Designing a nanobody against diacetyl reductase

The starting design is a 122-residue nanobody that finds no reliable position on its target, diacetyl reductase [(S)-acetoin forming] from Bacilli. All structures and binding effects here are computational predictions, with no experimental measurements behind them.

Target sequence: MTSEDDWHNVIETVLAKWNKIDVLVNNAGMTYNKPLESLTLDDYMKIVNINQVSVFLGIKSVAKVMKEQQSGAIINISSIDGLVGGAIGYTDTKFAVRGMTKAAAHELSPYNIRVNSVHPGVINTPMIQQKDVKEAVDEFAKQIPMRRIAEVEEVSNMVCFLASDEASYSTGSEFVIDGGITAI

Starting nanobody: QVQLQESGGGLVQAGGSLRLSCAVSGSTFSILMLGWYRQAPGKQREFVASITSYGRTDYRDSVKGRFTISRDNAKNTVYLQMNSLKPEDTAVYYCNALPLKDVPRQEYASYWGQGTQVTVSS

Residues are numbered sequentially along each chain, not by an antibody scheme. Mutations are always in the nanobody, and each variant is built from and compared with the reference, the best design so far.

What happens with G26S/D58L/L100G, one mutation in each of the three binding loops, or CDRs?

Prediction: The combination is computed to be unfavorable. Neither design settles into a dependable pose, so no contacts explain the difference. The start remains the reference.

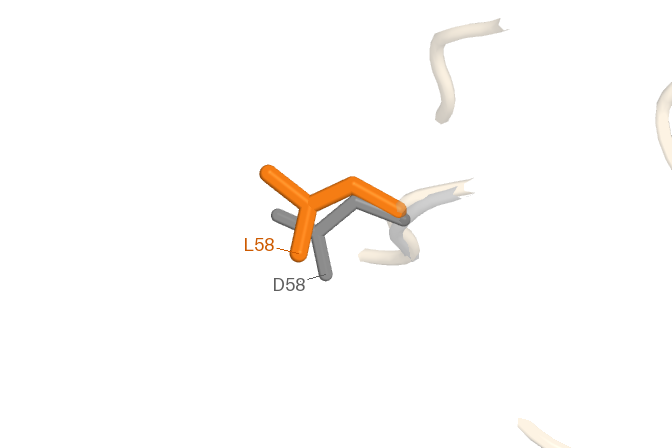
D58L with the old binder laid onto the new pose, old side chain gray and new orange; target residues, blue in these close-ups, are too distant to be drawn. The close-ups each come from a single predicted structure, whose polar contacts are dashed; some don't hold up in repeat predictions, and the text doesn't count them.

How does L32E/Y108I, in CDR1 and CDR3, fare?

Prediction: It is a predicted loss and is dropped. A hydrophobic side chain becomes charged and an aromatic ring disappears, but with placement still uncertain, neither can be tied to the result.

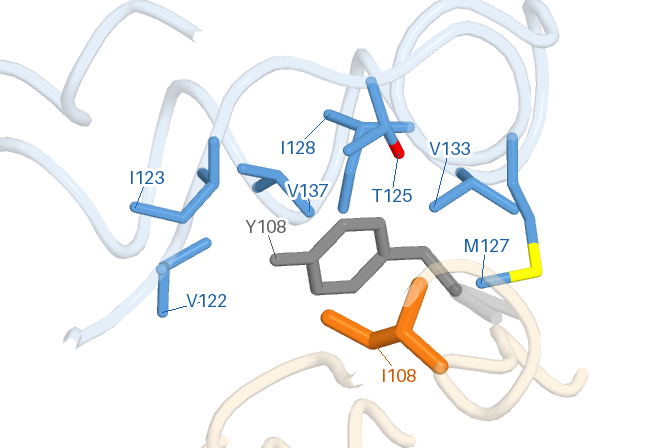
Y108I with target residues including V122, M127 and I128.

What does S53R do in CDR2?

Prediction: The modelled interface improves. The nanobody now takes a defined pose, in which R53 forms a salt bridge with target D81. Arginine offers reach and positive charge that serine lacks, and the pairing probably anchors the loop. This variant becomes the reference.

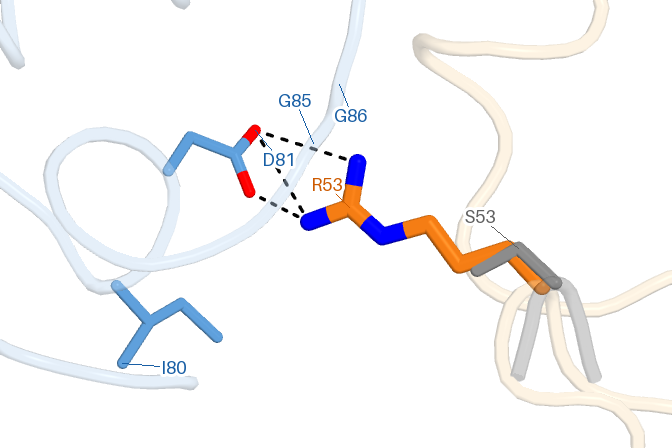
S53R with target I80, D81, G85 and G86.

What is the effect of L98F in CDR3?

Prediction: The modelled interaction is essentially unchanged. Phenylalanine rests against target A136, V137 and F140 just as leucine does, so the ring finds no new partner. Elsewhere, nanobody S50 gains contact with target E139, while nanobody R45 loses its salt bridge to target D132. L98 stays.

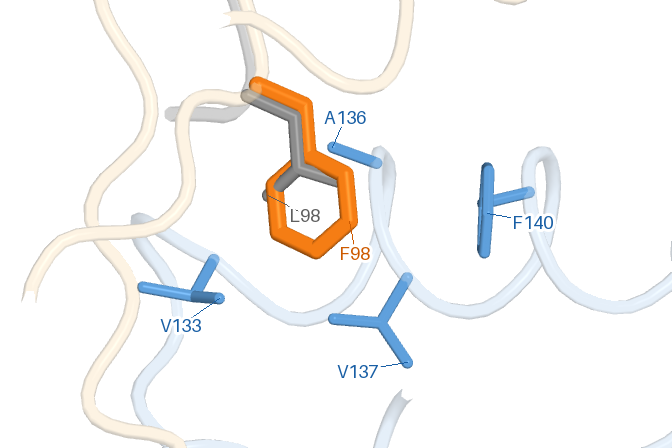
L98F with target V133, A136, V137 and F140.

What follows from T52Y/D102W/Y108L, across CDR2 and CDR3?

Prediction: The set is predicted to destabilize the complex severely. In the reference, T52 lies against target F140 and Q143, Y108 meets target V122 and I128, and D102 has no steady partner. The variant has no reliable pose. Crowding by the new rings or removal of the old one could be responsible, and all three are discarded.

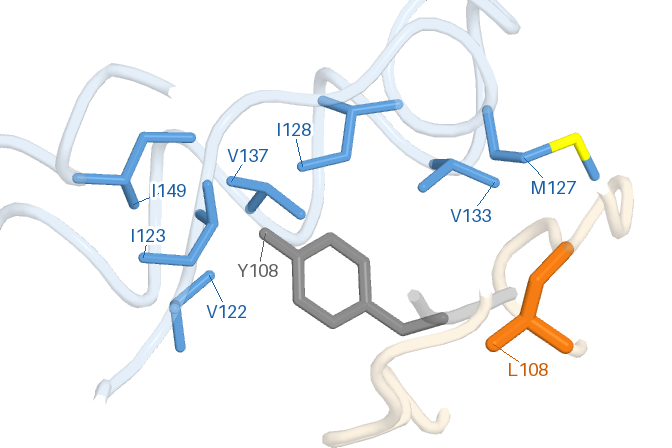
Y108L, with the variant laid onto the earlier design's pose, near target V122, M127 and I128.

How does the complex respond to T52I/T57S/P104A, in the same two loops?

Prediction: The modelled interaction gets stronger. I52 keeps threonine's partners, target F140 and Q143, and its hydrocarbon side chain may suit the phenyl ring better. Position 57 still only grazes target Q143, and A104 touches target G29 less than proline does. Nanobody Y54, D58 and Q106 gain contacts with target V84, Q143 and the I123 backbone, respectively, while nanobody V2 leaves target N33. No mutation can be credited alone, and all three enter the reference.

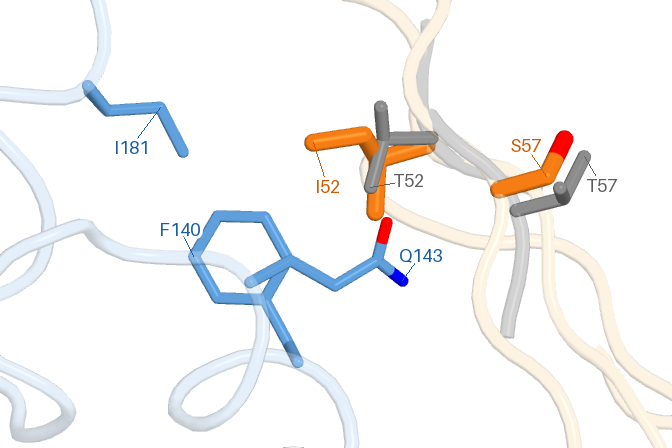
T52I and T57S with target F140, Q143 and I181.

What about S57Y in CDR2?

Prediction: The modelled interface deteriorates. A light touch on target Q143 becomes a backbone hydrogen bond, but nanobody V103 loses contact with target G29. Such a bond needs no tyrosine ring, and the added bulk may shift the nanobody. S57 is retained.

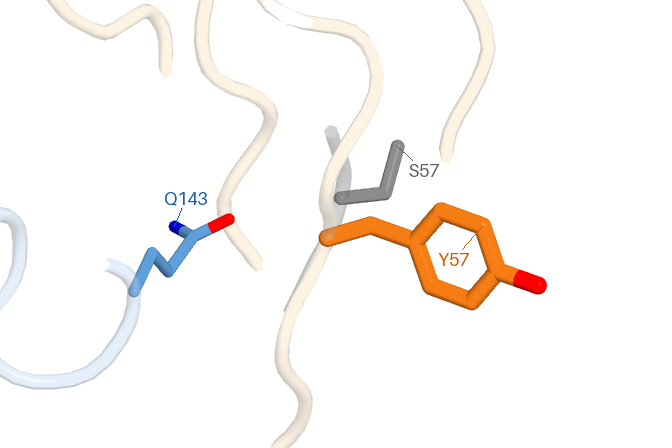
S57Y beside target Q143.

Where does S30L/V103A/Y108F, in CDR1 and CDR3, lead?

Prediction: It gives a predicted gain. S30 only brushes target N33 and A87, whereas L30 makes a backbone hydrogen bond to N33 and lies against target G86. A103 keeps target Y90 but gives up G29 and M30. F108 still meets target V122 and I128, nonpolar partners with little apparent use for tyrosine's hydroxyl. Nanobody A104 also settles against target G29, and S57 gains a backbone hydrogen bond to target Q143. The three mutations are carried forward, their separate contributions unknown.

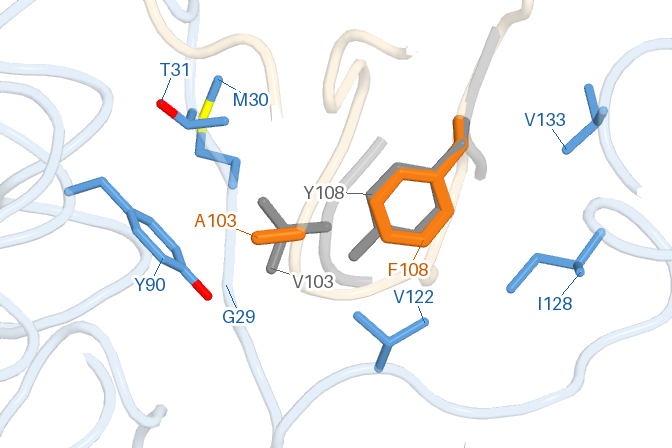
Y108F and V103A with target residues including M30, Y90, V122 and I128.

What comes of D58N/P99V/K101L, in CDR2 and CDR3?

Prediction: The set is computed to be about neutral. N58 keeps contact with target Q143 while removing a negative charge near target E139. Position 99 has no steady partner either way, and L101 makes a backbone hydrogen bond to target T31, which lysine only skims. These apparent advantages bring no net benefit, and the reference stands.

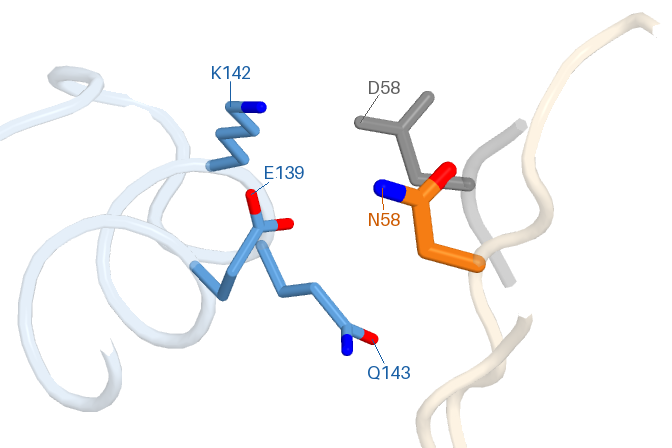
D58N with target E139, K142 and Q143.

How does R56K play out in CDR2?

Prediction: It is predicted to destabilize the complex. Arginine lies against target I184, while lysine only grazes target Q143, and neighboring S57 loses its backbone hydrogen bond. Both side chains are positive, so arginine's broad, flat tip probably matters more than charge alone. R56 stays.

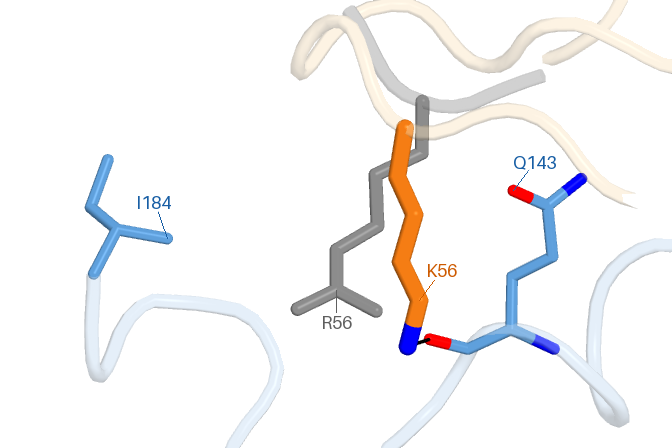
R56K with target Q143 and I184.

What does S27Q/T28A/L100R, in CDR1 and CDR3, bring?

Prediction: The modelled interaction gets weaker. Target N33 loses its hydrogen bond with T28, whose hydroxyl is gone in alanine, and its backbone hydrogen bond with position 100. Q27 and R100 make only glancing contacts. The loosened hold on N33 is a plausible cause, and the variant is set aside.

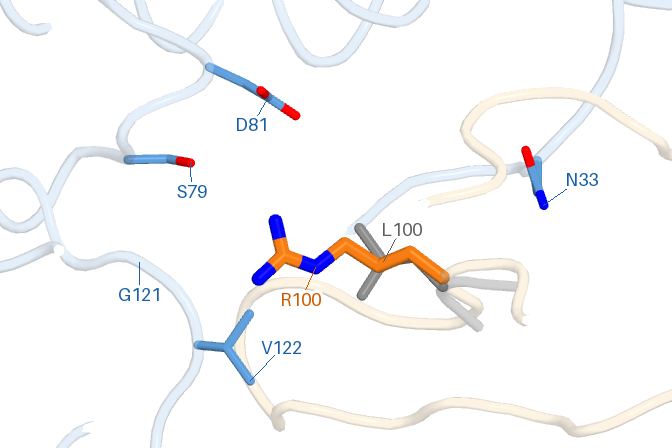
L100R with target residues including N33, D81 and V122.

What is the outcome of S50I in CDR2?

Prediction: It is a large predicted loss. Serine hydrogen-bonds to target Q143, whereas isoleucine presses against Q143 and E139 with no polar group to offer. Nanobody S57 also loses its bond to Q143, and a new one from D58 evidently fails to compensate. This polar spot seems to need a small hydrogen-bonding residue, and S50 is kept.

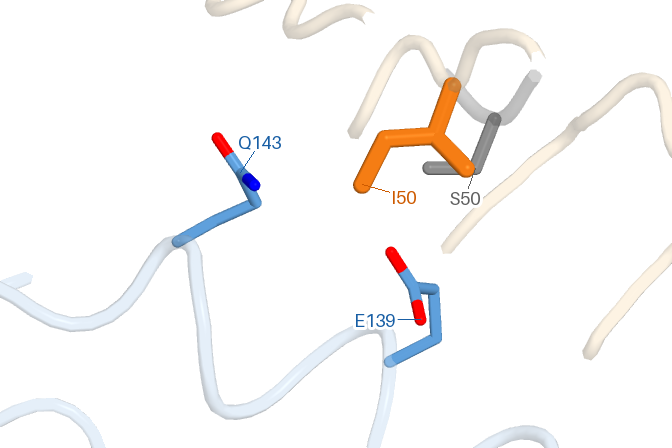
S50I with target E139 and Q143.

How does L30S/I52T/L98I, touching all three loops, compare?

Prediction: The modelled interface deteriorates sharply. The pose becomes uncertain, leaving no dependable counterpart to L30 at target N33 and G86, I52 at F140 and Q143, or L98 at A136 and V137. An earlier reference holds a pose with S30 and T52, so the differently branched I98 or the changed surroundings may contribute. None of the three is adopted.

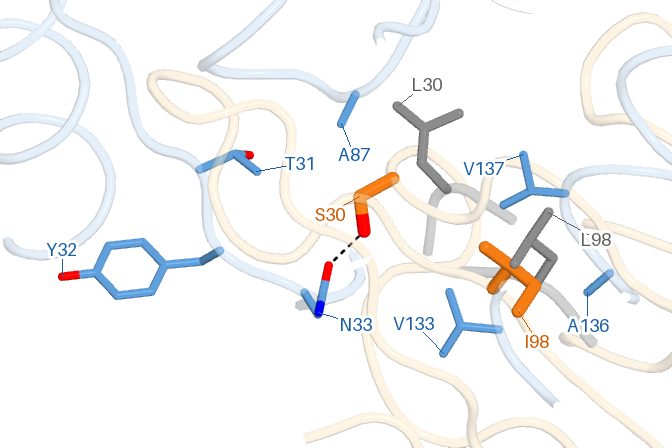
L30S and L98I with target residues including N33, A87, A136 and V137.

What happens when CDR3 receives P99V/L100P?

Prediction: The pair is computed to be strongly favorable. V99 now lightly touches target N33, and P100 preserves the backbone hydrogen bond to it. The main gains lie further along the loop: D102 and A104 contact target M30, and D102 hydrogen-bonds to the backbone of target T31. Proline restricts the backbone, so moving it one position may set the loop in a better-fitting shape. P99V also appears in an earlier neutral set, but neither mutation is tested alone. Both join the reference.

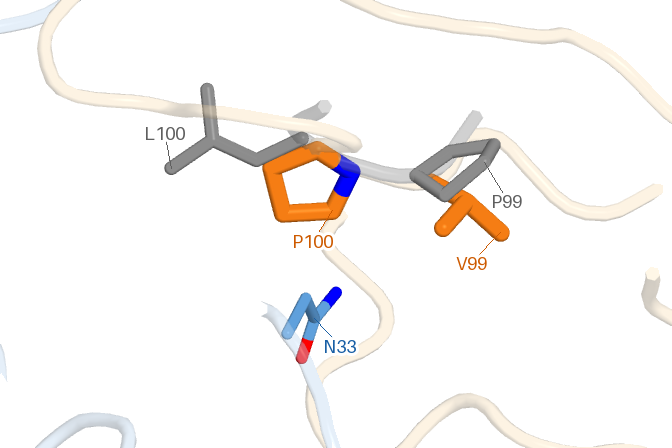
L100P and P99V beside target N33.

What does V99I/P100D/F108L do to the same loop?

Prediction: The modelled interaction gets much weaker. Positions 99 and 100 lose steady contact with the target, and L108 keeps target I128 but not V122. Nanobody L98 gains target F140, yet Y54 loses it, D102 leaves target M30, and L30 loses its bond to target N33. Altered loop shape and the missing ring may both count. The reference is unchanged.

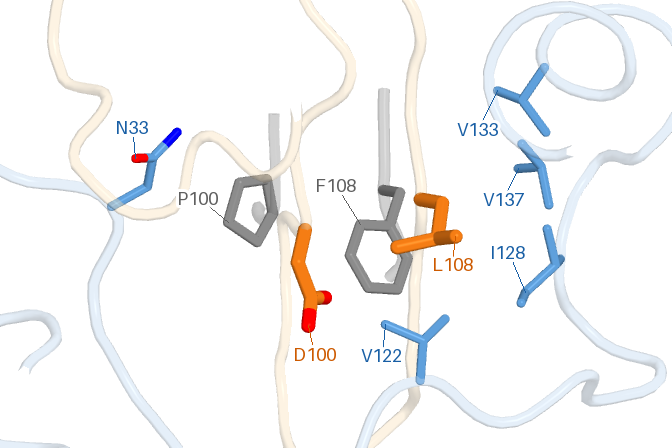
F108L and P100D with target residues including N33, V122 and I128.

How does F29Y/R53K/R105A, with one mutation per loop, turn out?

Prediction: It is computed to be highly unfavorable. Y29 retains target K34 and P35 but loses A87. K53 keeps the salt bridge to target D81 but lacks arginine's hydrogen bond to the G85 backbone. A105 no longer reaches target M30, and nanobody D102 loses both M30 and T31. The cost may be shared among these sites, and the variant is dropped.

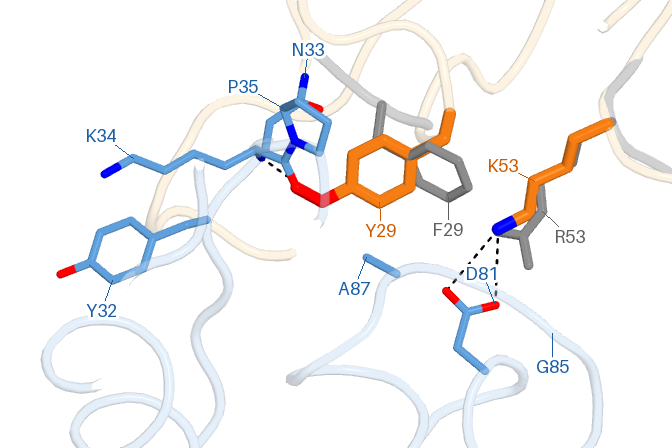
F29Y and R53K with target residues including K34, P35, D81 and G85.

What results from S27P/L32V/Y54Q, in CDR1 and CDR2?

Prediction: The modelled interface deteriorates markedly. Position 27 remains peripheral and V32 still meets target F140, but Q54 only skims target I181, where tyrosine covers both I181 and F140. The R53 salt bridge to target D81 and the L30 bond to target N33 also disappear, despite some new packing elsewhere. Losing the ring may unseat CDR2, though this is not isolated. The reference stays.

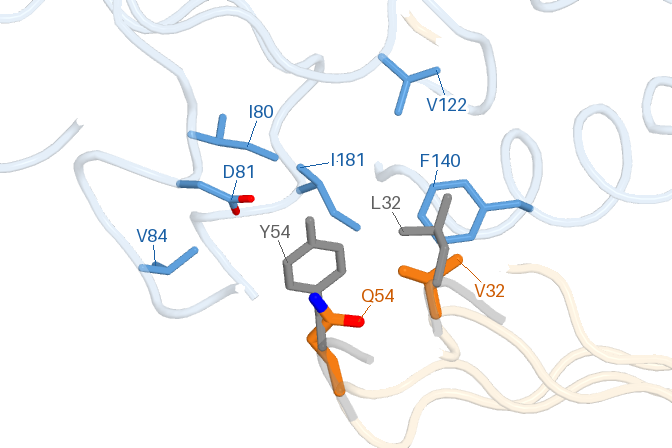
Y54Q and L32V with target residues including D81, F140 and I181.

And what is the effect of D58G in CDR2?

Prediction: It is a predicted loss. Glycine removes the like charge near target E139 but also most of the contact with target Q143. In CDR1, L30 picks up target K34 and P35 as F29 loses K34 and A87. Given that asparagine is tolerated in an earlier set, side-chain contact or backbone restraint may matter more here than charge. D58 is retained.

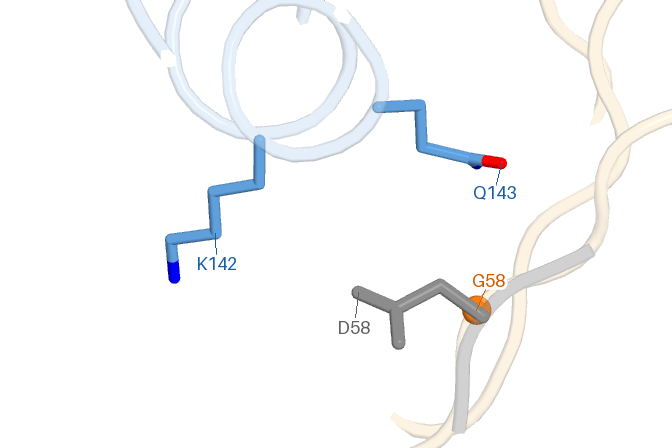
D58G with target K142 and Q143.

The best design overall carries S30L/T52I/S53R/T57S/P99V/L100P/V103A/P104A/Y108F. It has a confidently modelled interface and a large predicted gain over the start.

Its sequence is: QVQLQESGGGLVQAGGSLRLSCAVSGSTFLILMLGWYRQAPGKQREFVASIIRYGRSDYRDSVKGRFTISRDNAKNTVYLQMNSLKPEDTAVYYCNALVPKDAARQEFASYWGQGTQVTVSS

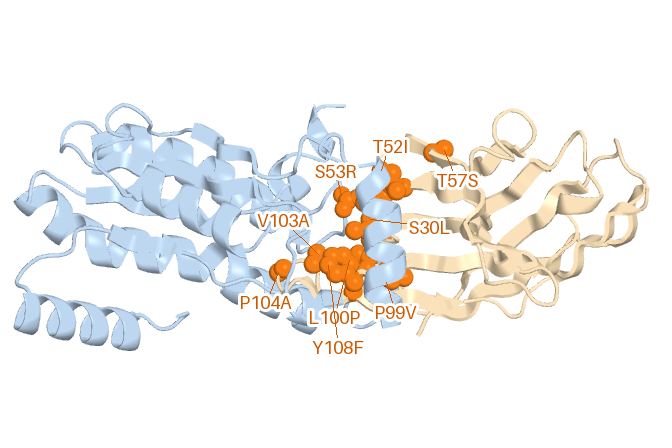
The whole final complex, with the target pale blue, the binder pale orange and side chains that differ from the start as orange spheres.

For this target, the predictions favor arginine at nanobody position 53, pairing with target D81 and the G85 backbone; it is the only mutation shown to help on its own. Around target Q143, they favor small polar S50 and S57 and a side chain such as aspartate at 58, with R56 reaching target I184. The target's A136, V137, F140 and I181 take nonpolar or aromatic partners, supplied by nanobody L32, M33, I52, Y54 and L98.

Across the rest of the site, the favored design uses F29 against target K34, P35 and A87, and L30 and P100 for backbone hydrogen bonds to target N33. With V99 and P100 in place, CDR3 lays D102, alanines 103 and 104, and R105 along target G29 to T31 and Y90. Q106 bonds to the target backbone at G121 and I123, and an aromatic ring at 108 covers target V122 and I128.

The predictions argue against isoleucine at 50, tyrosine at 57, lysine at 56 and glycine at 58, each unfavorable alone. Removing the rings at 54 or 108, or replacing R53 or P100, also looks risky, although that evidence comes only from combined mutations.